# Predicted effects of edits to a nanobody against a NifU domain protein

The target is a nitrogen-fixing NifU domain protein from Geobacteraceae.

Target sequence: MAELFSTKIWDHARNPRNRGFLKDADVLVQAGDPDKGDALLYLLKIEAEQVLDARFLARGSATAVAASSVATELAIGKSLDEVLAIRHGAIAAALGGLPEDKMHCCQMAVSALHAAVQQYRGTAEEADTRLATGLGARG

Starting nanobody sequence: DVQLVESGGGLVQPGGSLRLSCAASESIFWFLFIAWYRQGPGEQRELVAVIFENIILGYADSVKGRFTISRDNAKNMVYLLMSNLRPEDTAVYYCNRPSIIPWGQGTQVTVSS

Every structure and every binding outcome described here is computed; nothing has been measured in a laboratory.

## 1. Phe33 to Pro

Does changing Phe33 to Pro, in the first binding loop (CDR1), compromise binding relative to the parent, which here is the starting design?

Prediction: Yes, it compromises it, and the starting design remains the parent. In the parent, the aromatic ring of Phe33 rests against the target's Leu28 and Leu41, two greasy residues. With Pro33 the model gives no binding pose reliable enough to read contacts from. A likely reason is that proline is smaller, lacks the ring and stiffens the backbone of the loop.

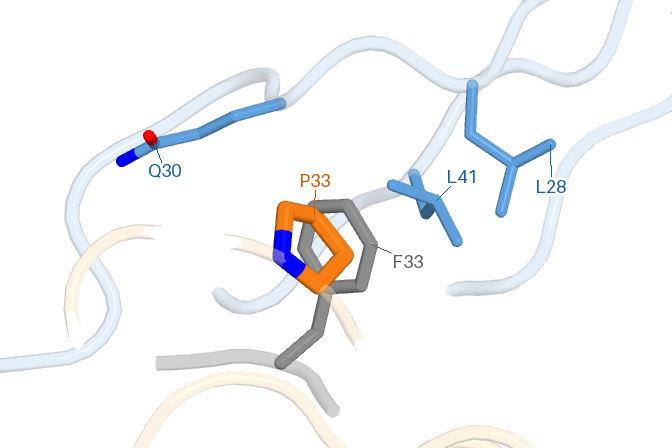
Close-up of Phe33 to Pro, with the old side chain in gray, the new one in orange and the target's Leu28, Gln30 and Leu41 in blue. Dashes in these pictures mark polar contacts in a single prediction; the text follows the consensus of the predictions, so the two can differ.

## 2. Phe33 to Val, Gly58 to Phe

When you have a moment, I would like to know how the variant with Phe33 to Val in CDR1 and Gly58 to Phe in CDR2 compares with the parent in its affinity for the target.

Prediction: It falls short of the parent, so neither edit is kept. Val33 still meets the target's Leu41 but gives up Leu28, while its backbone gains a hydrogen bond to Gln30. At position 58, glycine only grazes the target's Phe21, whereas Phe58 lies against both Phe21 and Lys23. The binder also sits differently. The new contacts look favorable on paper, so they do not explain the drop; perhaps the bulky Phe58 forces the change of pose.

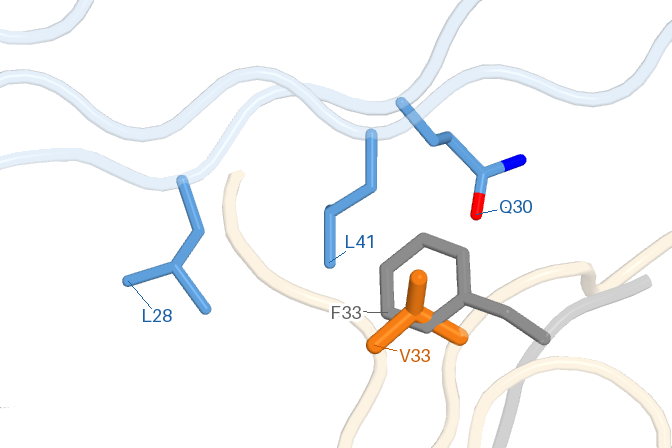
Close-up of Phe33 to Val, with the target's Leu28, Gln30 and Leu41.

## 3. Leu57 to Thr, Gly58 to Arg, Tyr59 to Pro, Ser99 to Gly

We would like to know, if possible, whether the variant with Leu57 to Thr, Gly58 to Arg and Tyr59 to Pro in CDR2, plus Ser99 to Gly in CDR3, should be considered a downgrade from the parent.

Prediction: Yes, a downgrade, and a large one; the parent stands. Before the edits, the binder's Leu57 nestles against the target's Leu41 and Leu57, and Ser99 hydrogen-bonds to Gln119. Gly58 and Tyr59 make only slight contact with Phe21. Afterward the modelled pose is too uncertain to show what replaces these contacts. Swapping greasy Leu57 for polar threonine and removing the Ser99 side chain may both cost something, but the four edits cannot be separated.

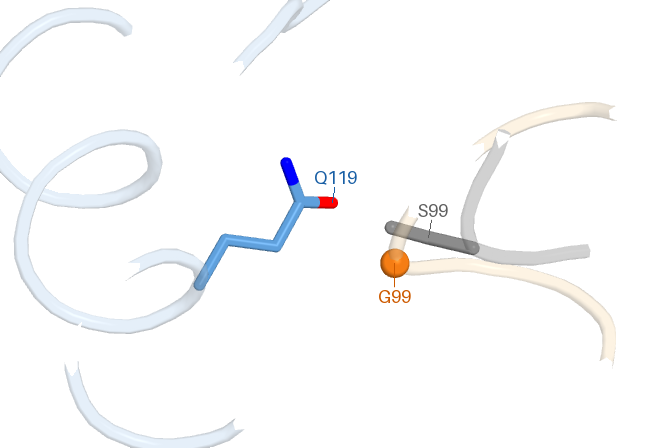
Close-up of Ser99 to Gly, with the target's Gln119.

## 4. Leu32 to Ser, Arg97 to His

Tell me whether Leu32 to Ser in CDR1, together with Arg97 to His in CDR3, affects how the binder binds the target.

Prediction: It doesn't appear to, and the parent is unchanged. Leu32 leans on the target's Gln30 and Pro34. Ser32 loses Pro34 but forms a hydrogen bond to Gln30, a sensible pairing of two polar side chains that may offset the lost packing. Position 97 touches Gln30 only lightly with either residue. Ser99 also loses its packing against Gln119, at no visible cost.

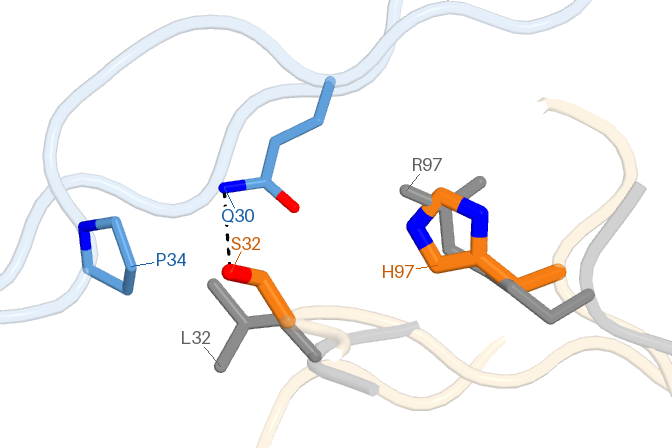
Close-up of Leu32 to Ser and Arg97 to His, with the target's Gln30 and Pro34.

## 5. Leu57 to Ile

Say whether Leu57 to Ile, in CDR2, hurts or helps the binder's binding to the target.

Prediction: Helps, by a large margin, and Ile57 is carried forward in the new parent. The binder's Leu57 touches the target's Leu41 and Leu57; Ile57 itself holds no lasting contact. Instead the pose shifts and the neighboring Ile56 settles against the target's Ala39, Leu57 and Ala58, while Glu46 loses its packing on Lys23. The gain therefore seems indirect: the differently shaped side chain at 57 may let Ile56 bury its greasy surface.

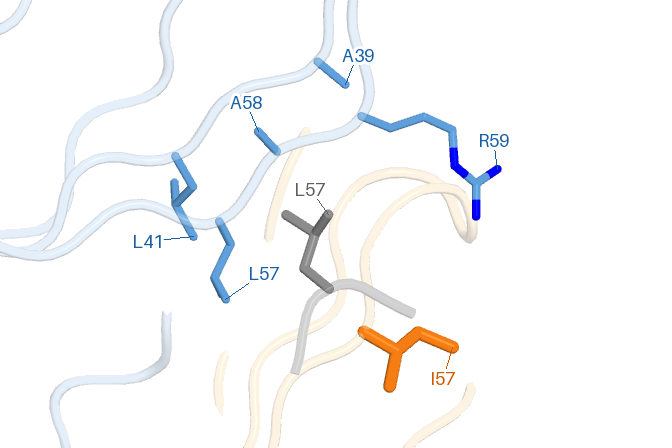
Close-up of Leu57 to Ile, with the target's Ala39, Leu41, Leu57, Ala58 and Arg59.

## 6. Gly58 to Ala, Ile100 to Leu

Tell me what Gly58 to Ala in CDR2 and Ile100 to Leu in CDR3 do, together, to affinity for the target.

Prediction: They raise it, and both edits join the parent. Gly58 merely brushes the target's Phe21 and Leu57, while Ala58 packs against both. Position 100 has no lasting target contact before or after. The pose shifts, and Val50 lets go of Phe21. A small methyl group that fits beside two greasy residues is a plausible source of the gain, but the pair is untested apart, so Leu100 may matter too.

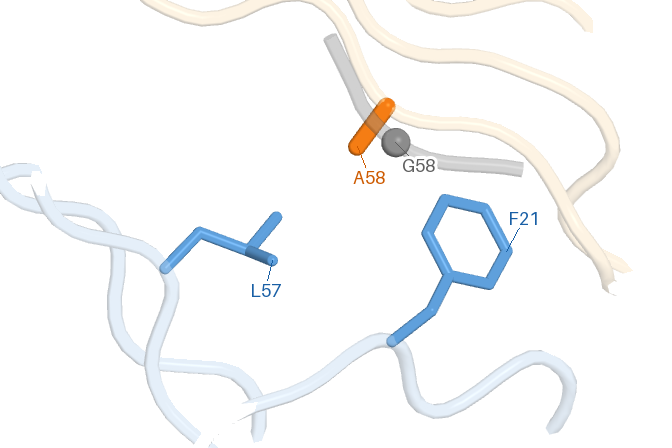
Close-up of Gly58 to Ala, with the target's Phe21 and Leu57.

## 7. Leu32 to Arg, Phe52 to Met, Arg97 to Asp, Leu100 to Trp

Does the combination of Leu32 to Arg in CDR1, Phe52 to Met in CDR2, and Arg97 to Asp with Leu100 to Trp in CDR3 compromise binding relative to the parent?

Prediction: Yes, it compromises it severely, and none of the edits is kept. Phe52 spans the target's Gln30, Pro34, Ala39 and Leu40; Met52 reaches only Ala39 and Arg59. Arg32 has just a light touch on Gln30, where Leu32 packs. Asp97 gains a hydrogen bond to Gln30, and Trp100, like Leu100, finds no steady partner. Ile56 also loses Ala39 as the pose shifts. With so much changing at once, the contacts do not single out a cause.

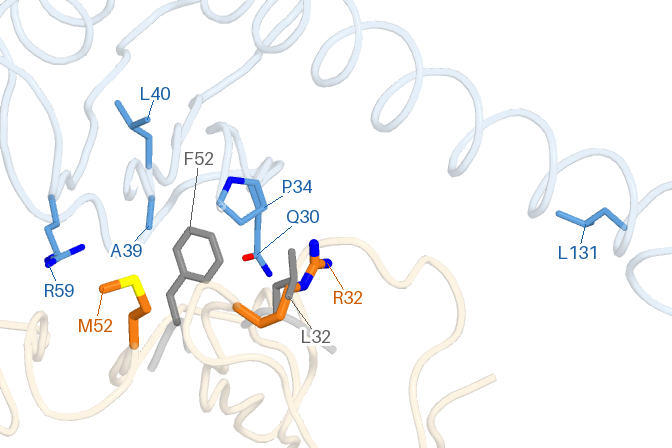
Close-up of Phe52 to Met and Leu32 to Arg, with the target's Gln30, Pro34, Ala39, Leu40, Arg59 and Leu131.

## 8. Phe31 to Met, Ile56 to Gly, Arg97 to Lys, Ile101 to Ser

When you have a moment, I would like to know how the variant with Phe31 to Met in CDR1, Ile56 to Gly in CDR2, and Arg97 to Lys and Ile101 to Ser in CDR3 compares with the parent in its affinity for the target.

Prediction: It falls far short of the parent, which stays in place. Ile56 packs against the target's Ala39, Leu57 and Ala58, and Gly56, with no side chain, keeps none of that. Positions 31 and 101 lack steady contacts before and after, and position 97 only skims Gln30 either way. Losing the greasy side chain at 56 is the likeliest cost, though the other three edits cannot be ruled out.

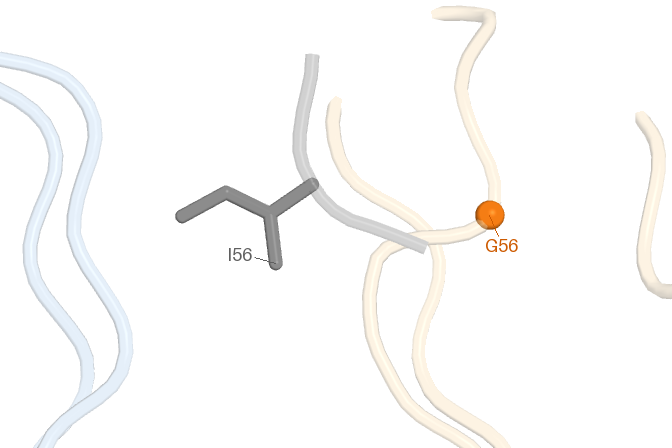
Close-up of Ile56 to Gly, with the old binder laid onto the new pose and no target residue close enough to be drawn.

## 9. Leu100 to Ala

We would like to know, if possible, whether the variant with Leu100 to Ala, in CDR3, should be considered a downgrade from the parent.

Prediction: Yes, a downgrade, so Leu100 stays. Neither side chain holds a steady target contact, yet the pose shifts: Phe52 loses Pro34 and Leu40, while Val50 gains Phe21 and Pro98 gains Leu28. The effect therefore looks indirect. Alanine is much smaller, and may no longer fill the space that keeps the loop and its neighbors in place.

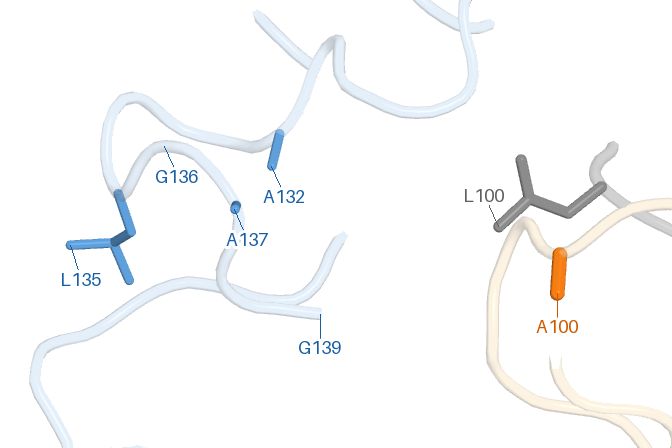
Close-up of Leu100 to Ala, with the target's Ala132, Leu135, Gly136, Ala137 and Gly139.

## 10. Phe33 to Val, Ile55 to Ser

Tell me whether Phe33 to Val in CDR1, together with Ile55 to Ser in CDR2, affects how the binder binds the target.

Prediction: It seems to: binding weakens, and the parent is retained. Val33 swaps the target's Leu28 for Gln30, including a backbone hydrogen bond, and keeps Leu41. Ser55 drops Ala39 but hydrogen-bonds to Arg59. Val50 gains Phe21 as the pose shifts. Polar contacts are gained and greasy ones lost, but that trade only partly accounts for the result, and the two edits are not separated.

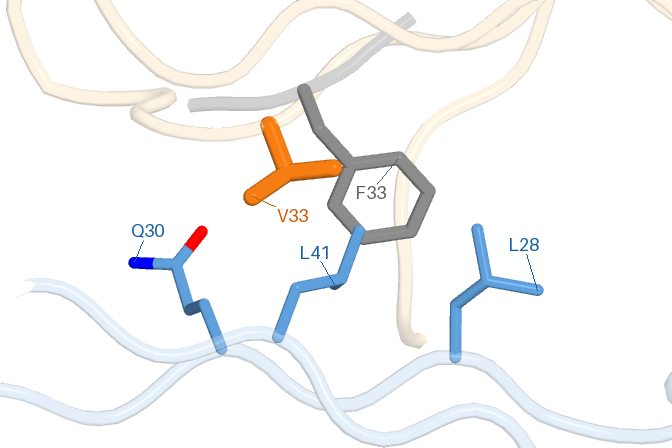
Close-up of Phe33 to Val, with the target's Leu28, Gln30 and Leu41.

## 11. Val50 to Lys, Ile55 to Glu, Ile56 to Trp, Ser99 to Glu

Say whether Val50 to Lys, Ile55 to Glu and Ile56 to Trp in CDR2, combined with Ser99 to Glu in CDR3, hurt or help the binder's binding to the target.

Prediction: They hurt, and badly; the parent is kept. It has Val50 on the target's Leu41, Ile55 on Ala39 and Arg59, Ile56 on Ala39, Leu57 and Ala58, and Ser99 hydrogen-bonded to Gln119. The variant's pose is too unreliable to trace new contacts. Placing a charged lysine beside greasy Leu41 is a plausible penalty, as is squeezing a large tryptophan in at 56, but no edit is isolated.

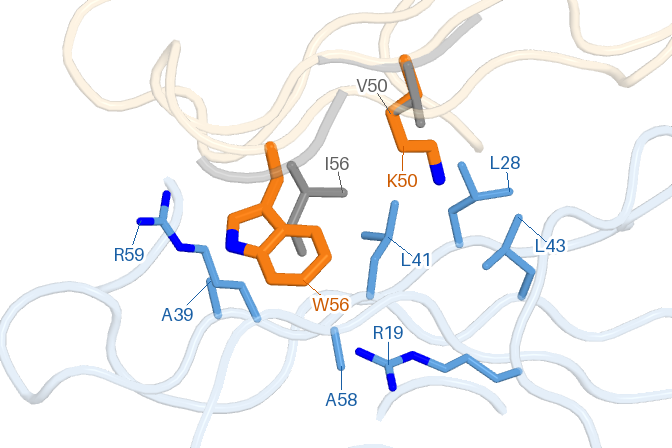
Close-up of Ile56 to Trp and Val50 to Lys, with the variant laid onto the earlier design's pose and the target's Arg19, Leu28, Ala39, Leu41, Leu43, Ala58 and Arg59 drawn.

## 12. Phe33 to Val, Glu53 to Gly, Asn54 to Ser, Pro98 to Gly

Tell me what Phe33 to Val in CDR1, Glu53 to Gly and Asn54 to Ser in CDR2, and Pro98 to Gly in CDR3 do, together, to affinity for the target.

Prediction: They raise it, and all four edits enter the new parent. Val33 again gives up Leu28, keeps Leu41 and gains a backbone hydrogen bond to Gln30. Gly53 and Ser54 come just within reach of Pro34 and Asp35, and Gly98 lightly meets Asp26, Val27, Leu28 and Gln119. Phe31 adds a backbone hydrogen bond to Gln30, Val50 gains Phe21 and Ile56 gains Arg59, while Leu32 and Ser99 lose packing. The smaller side chains may allow a closer fit, but the credit belongs to the group.

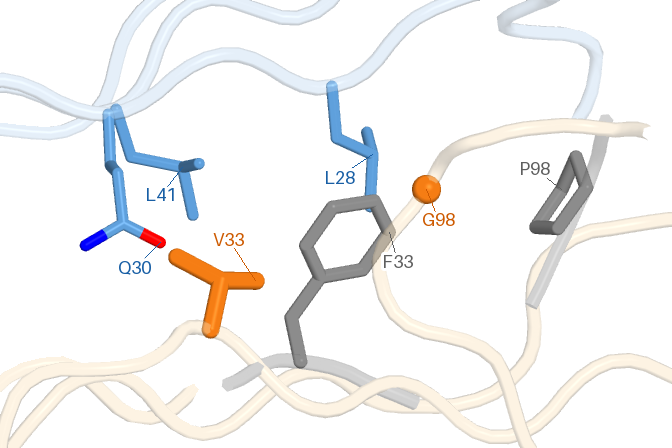
Close-up of Phe33 to Val and Pro98 to Gly, with the target's Leu28, Gln30 and Leu41.

## 13. Leu32 to Tyr, Ile101 to Gly

Does pairing Leu32 to Tyr in CDR1 with Ile101 to Gly in CDR3 compromise binding relative to the parent?

Prediction: No, it matches it, and the parent does not change. Position 32 barely reaches Gln30 with either residue. Ile101 packs on the target's Thr123, Ala127 and Arg130, all of which Gly101 loses, while neighboring Leu100 picks up Gln119. That new contact may compensate in part, or the Ile101 contacts may be worth little.

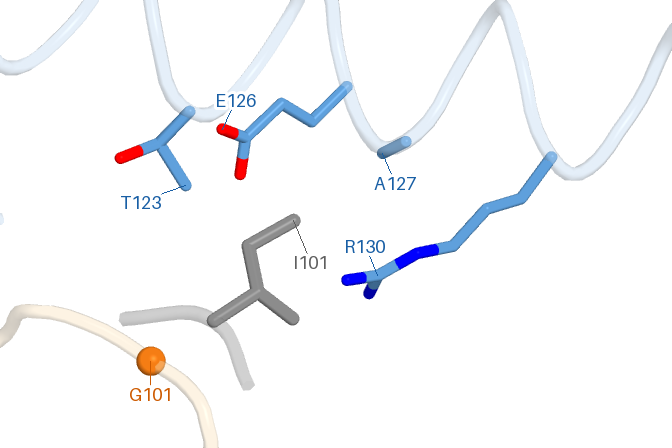
Close-up of Ile101 to Gly, with the target's Thr123, Glu126, Ala127 and Arg130.

## 14. Phe52 to Leu, Ile55 to Val

When you have a moment, I would like to know how the variant with Phe52 to Leu and Ile55 to Val, both in CDR2, compares with the parent in its affinity for the target.

Prediction: It matches the parent closely, and neither edit is adopted. Phe52 covers the target's Gln30, Pro34, Ala39, Leu40 and Leu41, but Leu52 keeps only Gln30. Val55 holds on to Pro34 and Arg59, as Ile55 does. Ile56 trades Arg59 for Leu40. The lost Phe52 packing would suggest a penalty, so the contacts do not fully explain this result.

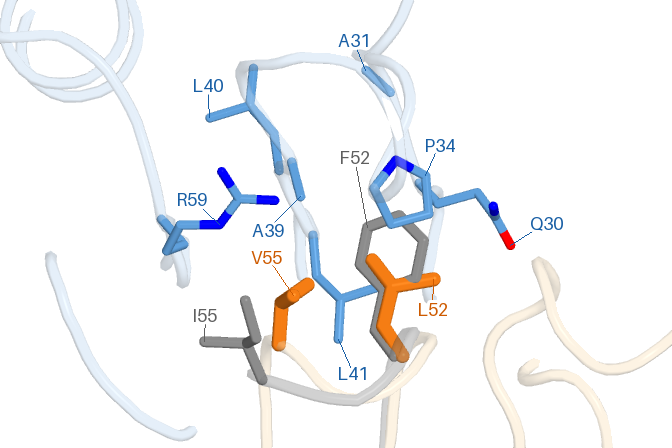
Close-up of Phe52 to Leu and Ile55 to Val, with the target's Gln30, Ala31, Pro34, Ala39, Leu40, Leu41 and Arg59.

## 15. Ser99 to Asn

We would like to know, if possible, whether the variant with Ser99 to Asn, in CDR3, should be considered a downgrade from the parent.

Prediction: No, essentially a lateral move, and Ser99 remains. In this parent Ser99 only grazes the target's Gln119, and Asn99 has no steady contact at all. With so little contact to lose, a swap between two polar residues plausibly changes little.

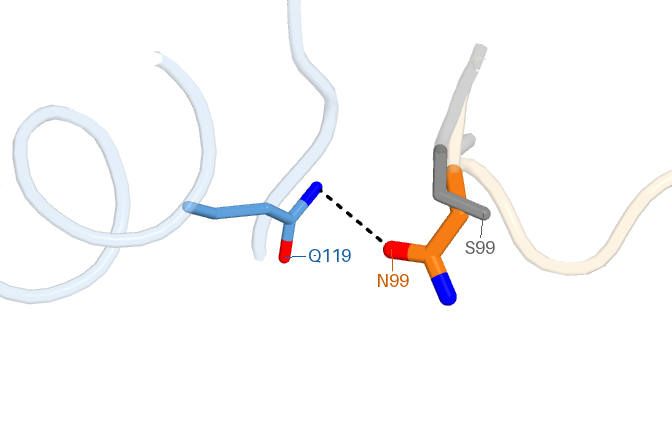
Close-up of Ser99 to Asn, with the target's Gln119.

## 16. Ile55 to Ser

Tell me whether Ile55 to Ser, in CDR2, affects how the binder binds the target.

Prediction: It doesn't appear to, and the parent keeps Ile55. Ile55 packs on the target's Pro34 and Arg59; Ser55 has only faint contact with those two and Asp35. Phe52 also loses Leu40. Since the surroundings include charged residues, a small polar side chain may be tolerated here.

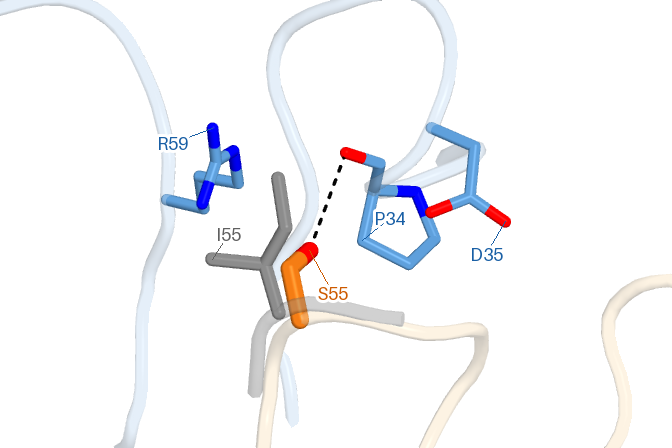
Close-up of Ile55 to Ser, with the target's Pro34, Asp35 and Arg59.

## 17. Phe29 to Ala, Trp30 to Asn, Leu32 to Lys, Ile55 to Ser

Say whether Phe29 to Ala, Trp30 to Asn and Leu32 to Lys in CDR1, with Ile55 to Ser in CDR2, hurt or help the binder's binding to the target.

Prediction: Neither, and the parent carries on unchanged. Trp30 loses its packing on the target's Asp33, and Phe31 loses its backbone hydrogen bond to Gln30. Lys32 lightly touches Gln30 and Asp33, Ser55 retains Arg59 but not Pro34, and position 29 has no steady contact either way. Lysine's positive charge near Asp33 may offset some of the loss.

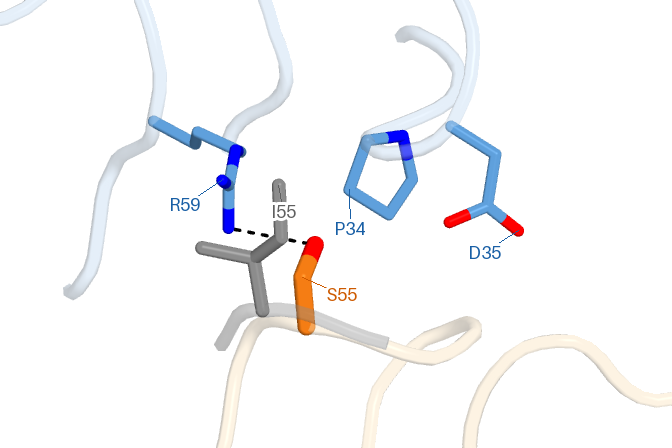
Close-up of Ile55 to Ser, with the target's Pro34, Asp35 and Arg59.

## 18. Trp30 to Asn

Tell me what Trp30 to Asn, in CDR1, does to affinity for the target.

Prediction: It leaves it unchanged, and Trp30 is kept. Trp30 packs on the target's Asp33, whereas Asn30 barely meets Asp35, and Ile101 loses Ala127. An aromatic ring against a charged residue may earn little here, which would fit the small effect of removing it.

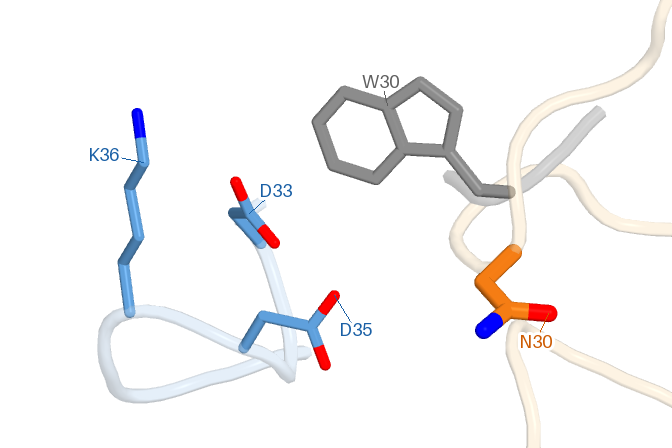
Close-up of Trp30 to Asn, with the target's Asp33, Asp35 and Lys36.

## The overall best design

The best design is the variant from question 12, predicted to bind far more strongly than the starting nanobody. It carries Phe33 to Val, Glu53 to Gly, Asn54 to Ser, Leu57 to Ile, Gly58 to Ala, Pro98 to Gly and Ile100 to Leu.

Final nanobody sequence: DVQLVESGGGLVQPGGSLRLSCAASESIFWFLVIAWYRQGPGEQRELVAVIFGSIIIAYADSVKGRFTISRDNAKNMVYLLMSNLRPEDTAVYYCNRGSLIPWGQGTQVTVSS

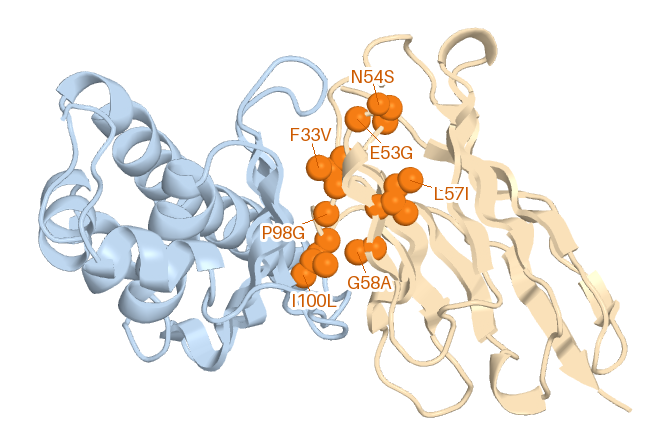
The whole final complex, with the target in pale blue, the binder in pale orange and the side chains that differ from the start as orange spheres.

## What this target wants from a binder

The predictions favor a greasy CDR2 surface against the target's Phe21, Ala39, Leu41, Leu57 and Ala58. Ile56 is central: glycine and tryptophan there both appear in much weaker variants, though always with other edits. Isoleucine at 57 is the clearest gain, since it is tested alone. Alanine suits 58 within an improving pair, while phenylalanine and arginine there occur only in weaker groups. Valine fits 50, and lysine is best avoided.

Beside these, framework Leu47 packs on Phe21, Lys23 and Leu28 and shares a backbone hydrogen bond with Lys23, while Glu46 forms a salt bridge with Lys23. Neither is ever edited, so keeping them is a cautious choice rather than a tested one.

At 33, proline is disfavored. Valine depends on its company, appearing in two weaker variants and one stronger one. At 100, leucine is preferred to alanine even without steady contact in that comparison, a reminder that support within a loop can matter.

Other positions look forgiving in the final design. Ser55, Asn30 and Asn99 are each tolerated alone; Leu52 and Gly101 are tolerated alongside another edit. These sites offer room to adjust other properties, but sweeping changes across several contact positions at once are predicted to be risky.